Researcher: The target is a bacterial DUF1330 domain-containing protein.

Target sequence: MQTSYLNPTDESAKKLFSKRISGEVIMLNLLRFKEIADYSQYSDIAPITPITGKEAYQLYIDQTLPFLEKSGGEIMLLGKSEHFFIGPMEEKWDLVMIIKQKSLDSFLSFASDPKYQVVIGHREAAIDDSRLLPIEAISSLL

Starting antibody Fv, numbered sequentially along each chain: VH: QVQLVQSGAEVKKPGASVKVSCKASGYTFTVGLVNWVRQAPGQGLEWMGEIIFALGSIYYDEKFQGRVTMTRDTSISTAYMELSRLRSDDTAVYYCAREYDDEDEPRTYWGQGTTVTVSS VL: DIQMTQSPSFLSASVGDRVTITCRASQSVDDYLAWYQQKPEKAPKRLIYKADNLASGVPSRFSGSGSGTEFTLTISSLQPEDFATYYCQQYDDLTFTFGQGTKLEIK

Modeller: All structures and binding outcomes here are predictions, with no measurements behind them.

Researcher: What happens with heavy I52→Y in CDR-H2 and light D93→E in CDR-L3?

Modeller: The pair badly underperforms the starting design in silico, so the start remains the parent, the design we build on. Heavy I52 sits against target A13, F17 and L108, while light D93 only grazes target K15. Tyrosine may be too bulky for that hydrophobic patch, but the variant cannot be placed reliably, so its contacts are unknown.

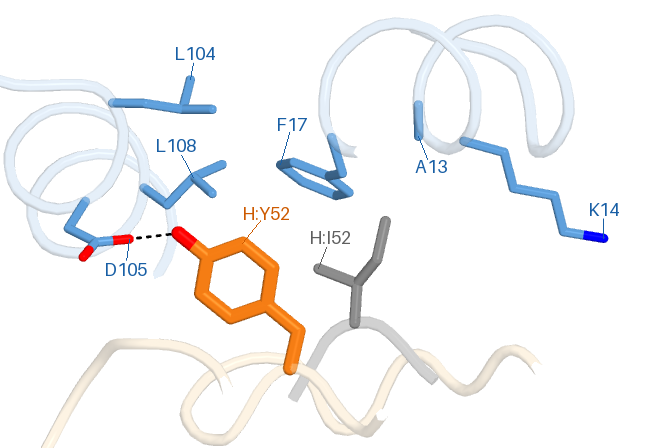
Heavy I52→Y near target A13, F17 and L108, with the old side chain gray, the new one orange and target residues blue. Only one of the repeated predictions is pictured each time, with dashes for its possible hydrogen bonds; the text goes by what most predictions agree on, which may be fewer bonds.

Researcher: And heavy D101→F and D102→G in CDR-H3, with light F96→D in CDR-L3?

Modeller: This design outperforms the parent in silico and replaces it. Heavy D101 lay against target S22 and D105; phenylalanine reaches target F17, R20, L104, D105 and L108, keeping the backbone hydrogen bond to D105. Heavy G102 adds a backbone bond with target G23. Light 96 trades contact with target S18 for a salt bridge to target K14. Covering hydrophobic surface and pairing a charge both plausibly help, though their shares cannot be separated.

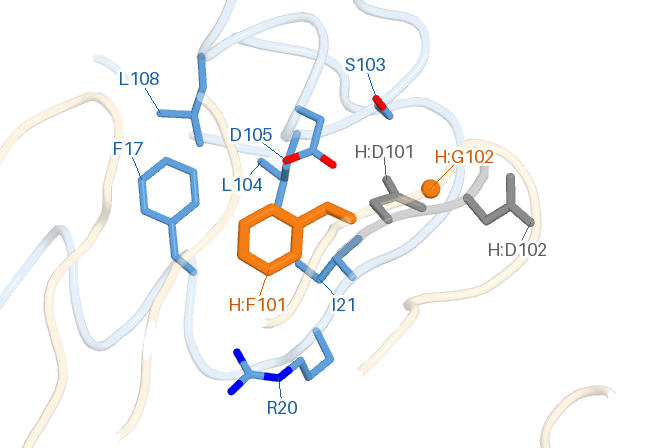
Heavy D101→F and D102→G beside target F17, R20, L104, D105 and L108.

Researcher: What about heavy I52→T, with G102→Y and E105→L in CDR-H3?

Modeller: In silico, it underperforms by a wide margin. Heavy T52 keeps target F17 but loses A13 and L108, and heavy Y102 gives up the bond with target G23. Heavy 105 only brushes target S22 either way. A less well filled hydrophobic patch and a disturbed loop backbone could both contribute.

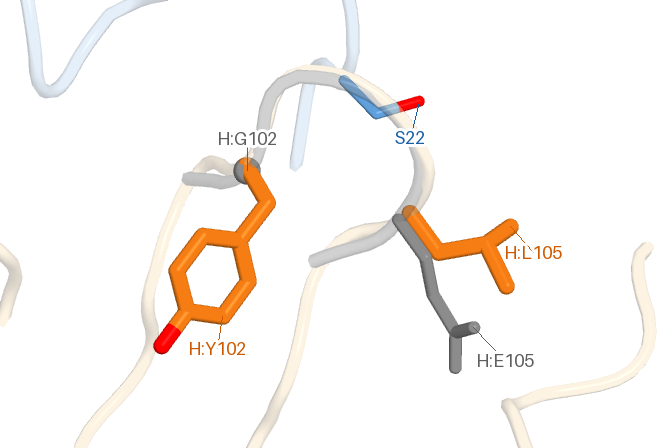
Heavy G102→Y and E105→L with target S22.

Researcher: How do heavy I58→K in CDR-H2 and G102→D fare?

Modeller: They come out level with the parent in silico and are not kept. Heavy 58 loses its backbone hydrogen bond to target D10, while heavy D102 preserves the one with target G23. That bond uses only main-chain atoms, which may explain the tolerance.

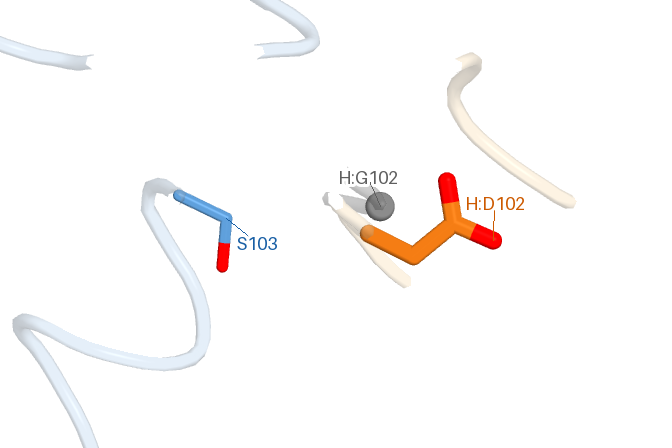
Heavy G102→D with target S103.

Researcher: Suppose the substitutions are heavy F101→Y and G102→T.

Modeller: That underperforms the parent in silico. Heavy Y101 gains hydrogen bonds, including one to the backbone of target F17, but loses target L108. Heavy T102 still bonds with target G23. The new bonds may not repay the cost of putting a hydroxyl in a largely hydrophobic site.

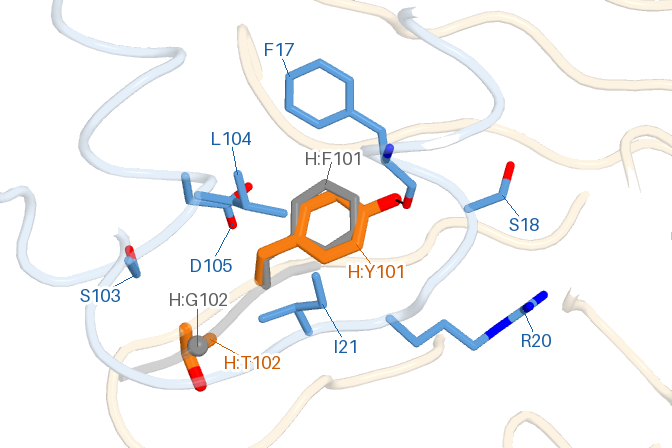
Heavy F101→Y and G102→T among target F17, R20, S103, L104 and D105.

Researcher: What comes of heavy L55→F in CDR-H2 with F101→G?

Modeller: The variant underperforms in silico. Heavy F55 adds target P8 to the leucine's contacts with F17 and L108. Heavy G101, however, retains only its backbone bond to target D105. Removing the ring probably uncovers more hydrophobic surface than the added contact makes up for.

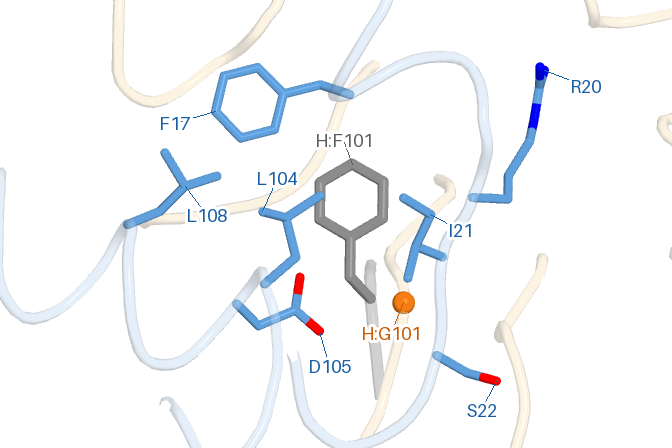
Heavy F101→G beside target F17, R20, L104, D105 and L108.

Researcher: And heavy Y100→G with G102→L, both in CDR-H3?

Modeller: In silico, these also underperform. Direct contacts hardly change: heavy 100 still skims target D105, and heavy 102 still bonds with target G23. Elsewhere, backbone bonds from heavy G32 to target D105 and heavy D104 to target S22 disappear, suggesting a change in how the loops are supported.

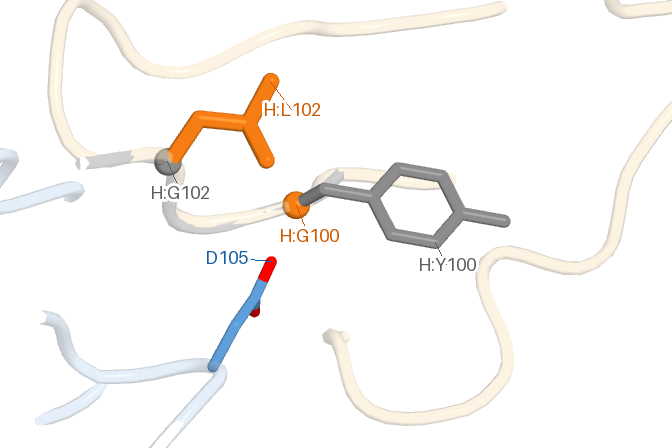
Heavy Y100→G and G102→L with target D105.

Researcher: Take heavy V31→H in CDR-H1 and Y59→W in CDR-H2.

Modeller: The result roughly matches the parent in silico, and the parent stays. Heavy H31 keeps target D105 but loses S109, while heavy W59 adds target D10 to E11 and K14. Heavy G32 loses its bond to target D105, and heavy I52 leaves target L108. Gains and losses may cancel.

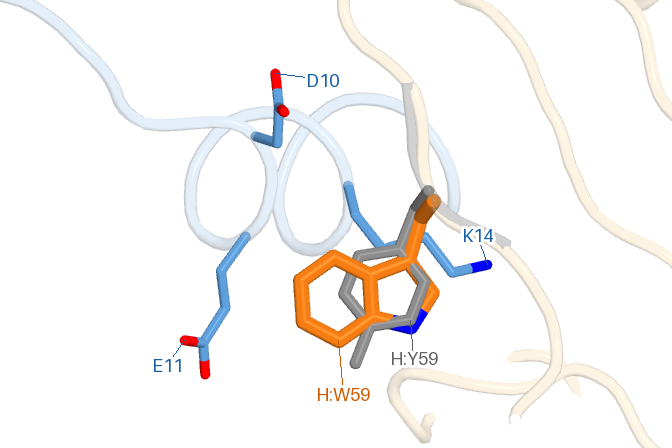
Heavy Y59→W alongside target D10, E11 and K14.

Researcher: What does heavy G32→S in CDR-H1 do together with Y59→F?

Modeller: It underperforms the parent in silico. Heavy S32 loses glycine's backbone bond to target D105, and heavy F59 keeps target K14 but not E11. Heavy L33, I52 and A54 also lose contacts with target F17 or L108. Perhaps a side chain at heavy 32 displaces its neighbours, although the missing tyrosine hydroxyl could matter too.

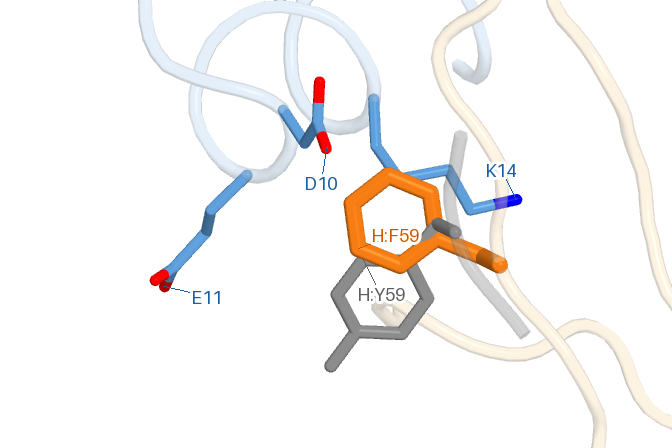
Heavy Y59→F alongside target D10, E11 and K14.

Researcher: How about heavy V31→F and G102→D?

Modeller: This trial underperforms in silico. Heavy 31 shifts from target D105 and S109 to L108 and S109, and neighbouring heavy G32 loses its bond to target D105. Heavy D102 keeps the bond with target G23. Since that aspartate was tolerated alongside heavy K58, the bulky ring is the likelier cause, though it is not isolated.

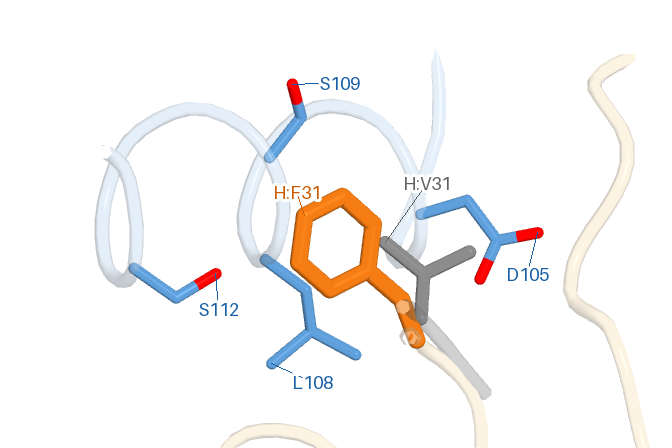
Heavy V31→F near target D105, L108, S109 and S112.

Researcher: And heavy V31→K with E103→S in CDR-H3?

Modeller: Together they underperform the parent in silico. Heavy K31 touches target D105 without a salt bridge and loses S109. Heavy S103 retains the backbone bond with target G23 but drops glutamate's contact with target K102. Losing an acid near that lysine may add to a poorer fit at heavy 31.

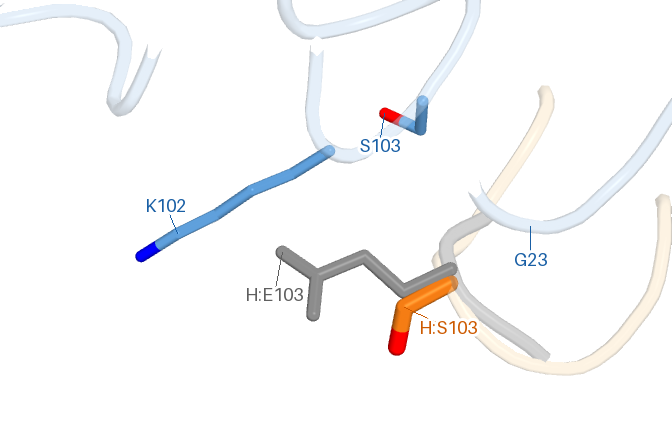
Heavy E103→S beside target G23, K102 and S103.

Researcher: What if heavy F101→D and G102→D restore the original aspartates?

Modeller: The reversion underperforms in silico. Heavy D101 turns to target S22, G23 and S103, abandoning F17, R20, L104 and L108. Heavy 102 and 103 both lose their backbone bonds with target G23. Light D96 is still present, so this shows that the heavy F101 and G102 pair contributes in its own right.

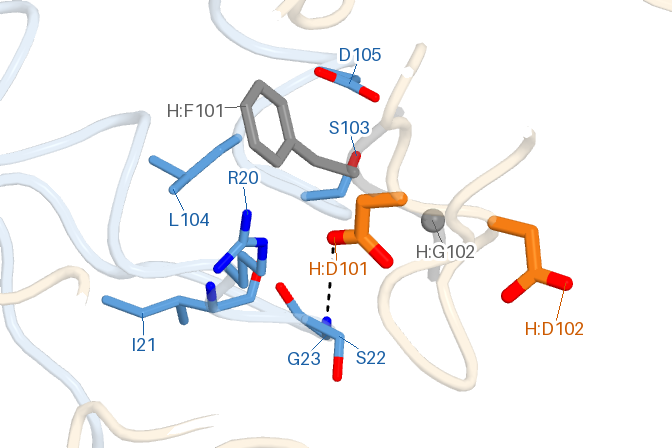
Heavy F101→D and G102→D among target R20, S22, G23, S103 and D105.

Researcher: What is the outcome for heavy T30→N in CDR-H1 with I58→K?

Modeller: It outperforms in silico and becomes the parent. Heavy T30 had no stable contact, and asparagine just reaches target S112. Heavy K58 gives up the backbone bond to target D10, while heavy F101 gains a bond between its main chain and that of target D105. These small changes do not clearly explain the gain. Heavy K58 made no difference earlier, but it had another partner then, so neither substitution can take the credit.

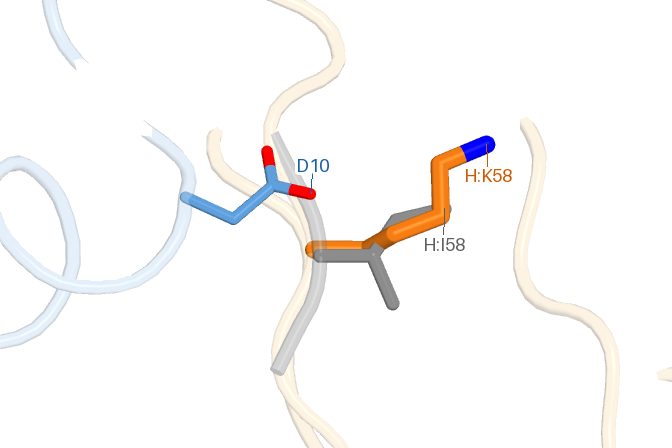
Heavy I58→K with target D10.

Researcher: Consider heavy A54→L in CDR-H2 and light Y91→F in CDR-L3.

Modeller: In silico, they underperform the new parent. Heavy L54 adds target S112 to its contact with L108, and light 91 rests against target K19 and R20 with either ring. Heavy F101 no longer presses against target D105. The larger leucine might shift the fit, but the contacts leave the cause uncertain.

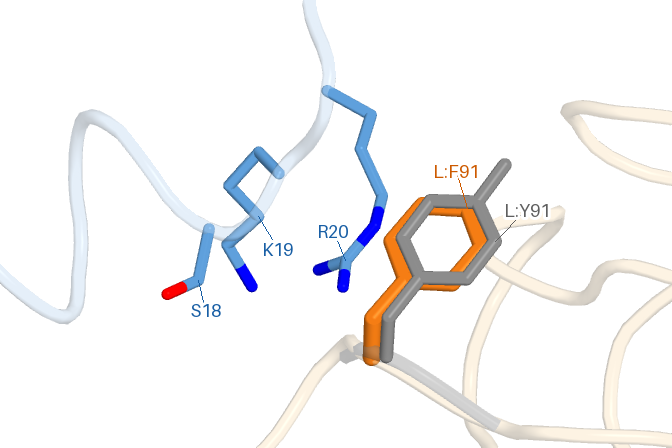
Light Y91→F beside target S18, K19 and R20.

Researcher: What about heavy P106→V and T108→E in CDR-H3?

Modeller: This pair outperforms the parent in silico and is carried forward. Heavy P106 only grazed target R20 and S22, whereas valine settles against R20, I21 and S22. Heavy 108 makes no lasting target contact before or after. Light Q89 gains a hydrogen bond to target R20, while light D96 loses a salt bridge to it and heavy D104 loses its bond to target S22. Closer packing by valine is a plausible reason, though an indirect effect of the glutamate is possible.

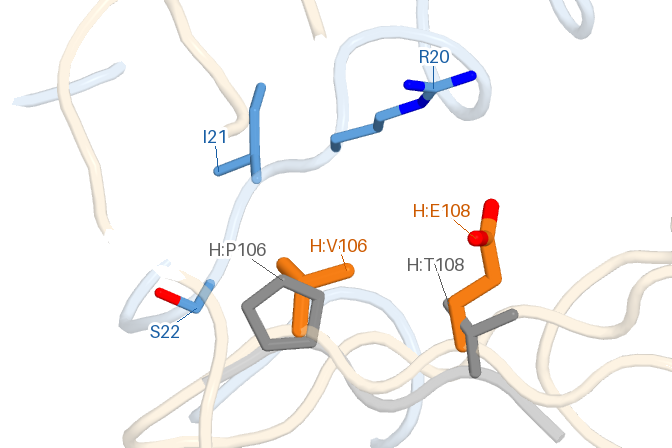
Heavy P106→V and T108→E with target R20, I21 and S22.

Researcher: How do heavy L33→V in CDR-H1 and G102→T compare?

Modeller: They are about even with the parent in silico, so it stays. Heavy V33 still meets target F17, and heavy T102 keeps the bond with target G23. Salt bridges from heavy E50 to target K14 and light D92 to target K19 vanish without evident cost, so they may not be essential.

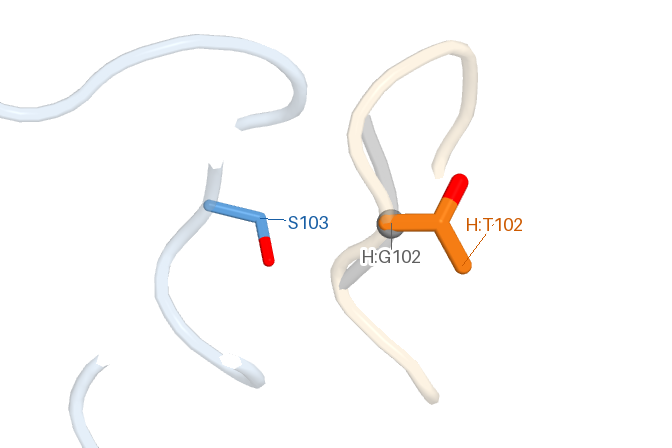
Heavy G102→T with target S103.

Researcher: And heavy I52→L with E99→T in CDR-H3?

Modeller: There is no clear change in silico, and neither is adopted. Heavy L52 holds target F17 and L108 but loses A13. Heavy T99 gives up the salt bridge and contact with target R20, while heavy L55 gains target A111 and S112. Leucine seems to preserve enough hydrophobic cover, and the new contacts may offset the lost charge pair.

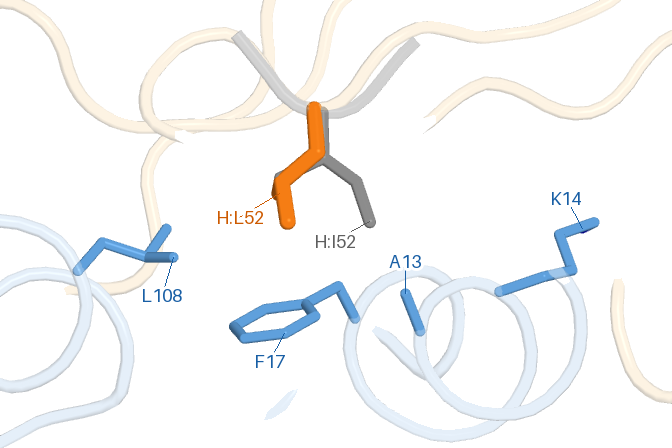
Heavy I52→L near target A13, K14, F17 and L108.

Researcher: Which design is best overall?

Modeller: The one carrying heavy T30→N, I58→K, D101→F, D102→G, P106→V and T108→E, plus light F96→D. It far outperforms the start in silico, and its interface is predicted with confidence.

Final sequence: VH: QVQLVQSGAEVKKPGASVKVSCKASGYTFNVGLVNWVRQAPGQGLEWMGEIIFALGSKYYDEKFQGRVTMTRDTSISTAYMELSRLRSDDTAVYYCAREYFGEDEVREYWGQGTTVTVSS VL: DIQMTQSPSFLSASVGDRVTITCRASQSVDDYLAWYQQKPEKAPKRLIYKADNLASGVPSRFSGSGSGTEFTLTISSLQPEDFATYYCQQYDDLTDTFGQGTKLEIK

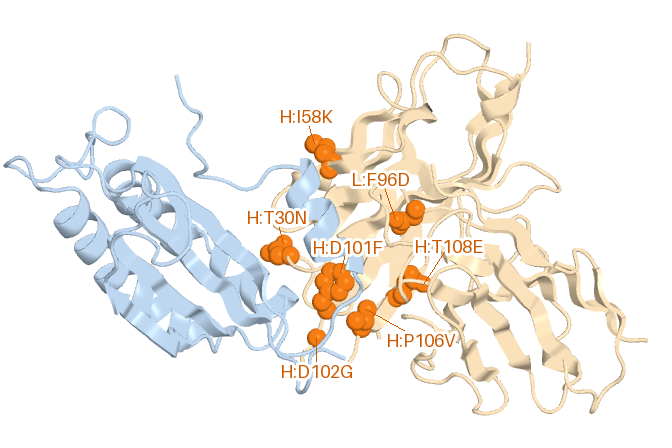
The final complex, with the target pale blue, the binder pale orange and side chains that differ from the start as orange spheres.

Researcher: What does this target want from a binder?

Modeller: The predictions favor hydrophobic cover over target F17, L104 and L108: phenylalanine at heavy 101, isoleucine or leucine at heavy 52, and aliphatic neighbours at heavy 33, 54 and 55. They also favor a close backbone approach, with heavy G32 bonding to target D105 and heavy G102 and E103 to target G23, along with valine at heavy 106 against target R20 to S22.

Around that core, the best design pairs acids with the target's bases: heavy E50 and light D96 with K14, light D92 with K19, and heavy E99 with R20. Some of these pairs appear dispensable. Heavy Y59 and light Y91 and L94 add packing along the same stretch.

Designs fare worse in the predictions with tyrosine or threonine at heavy 52, with aspartate, glycine or tyrosine at heavy 101, with phenylalanine or lysine at heavy 31, or with serine at heavy 32. Those substitutions all came with others, so they are inferred cautions. Overall, the predictions favor side chains that fit the hydrophobic patch while leaving the nearby backbone bonds intact.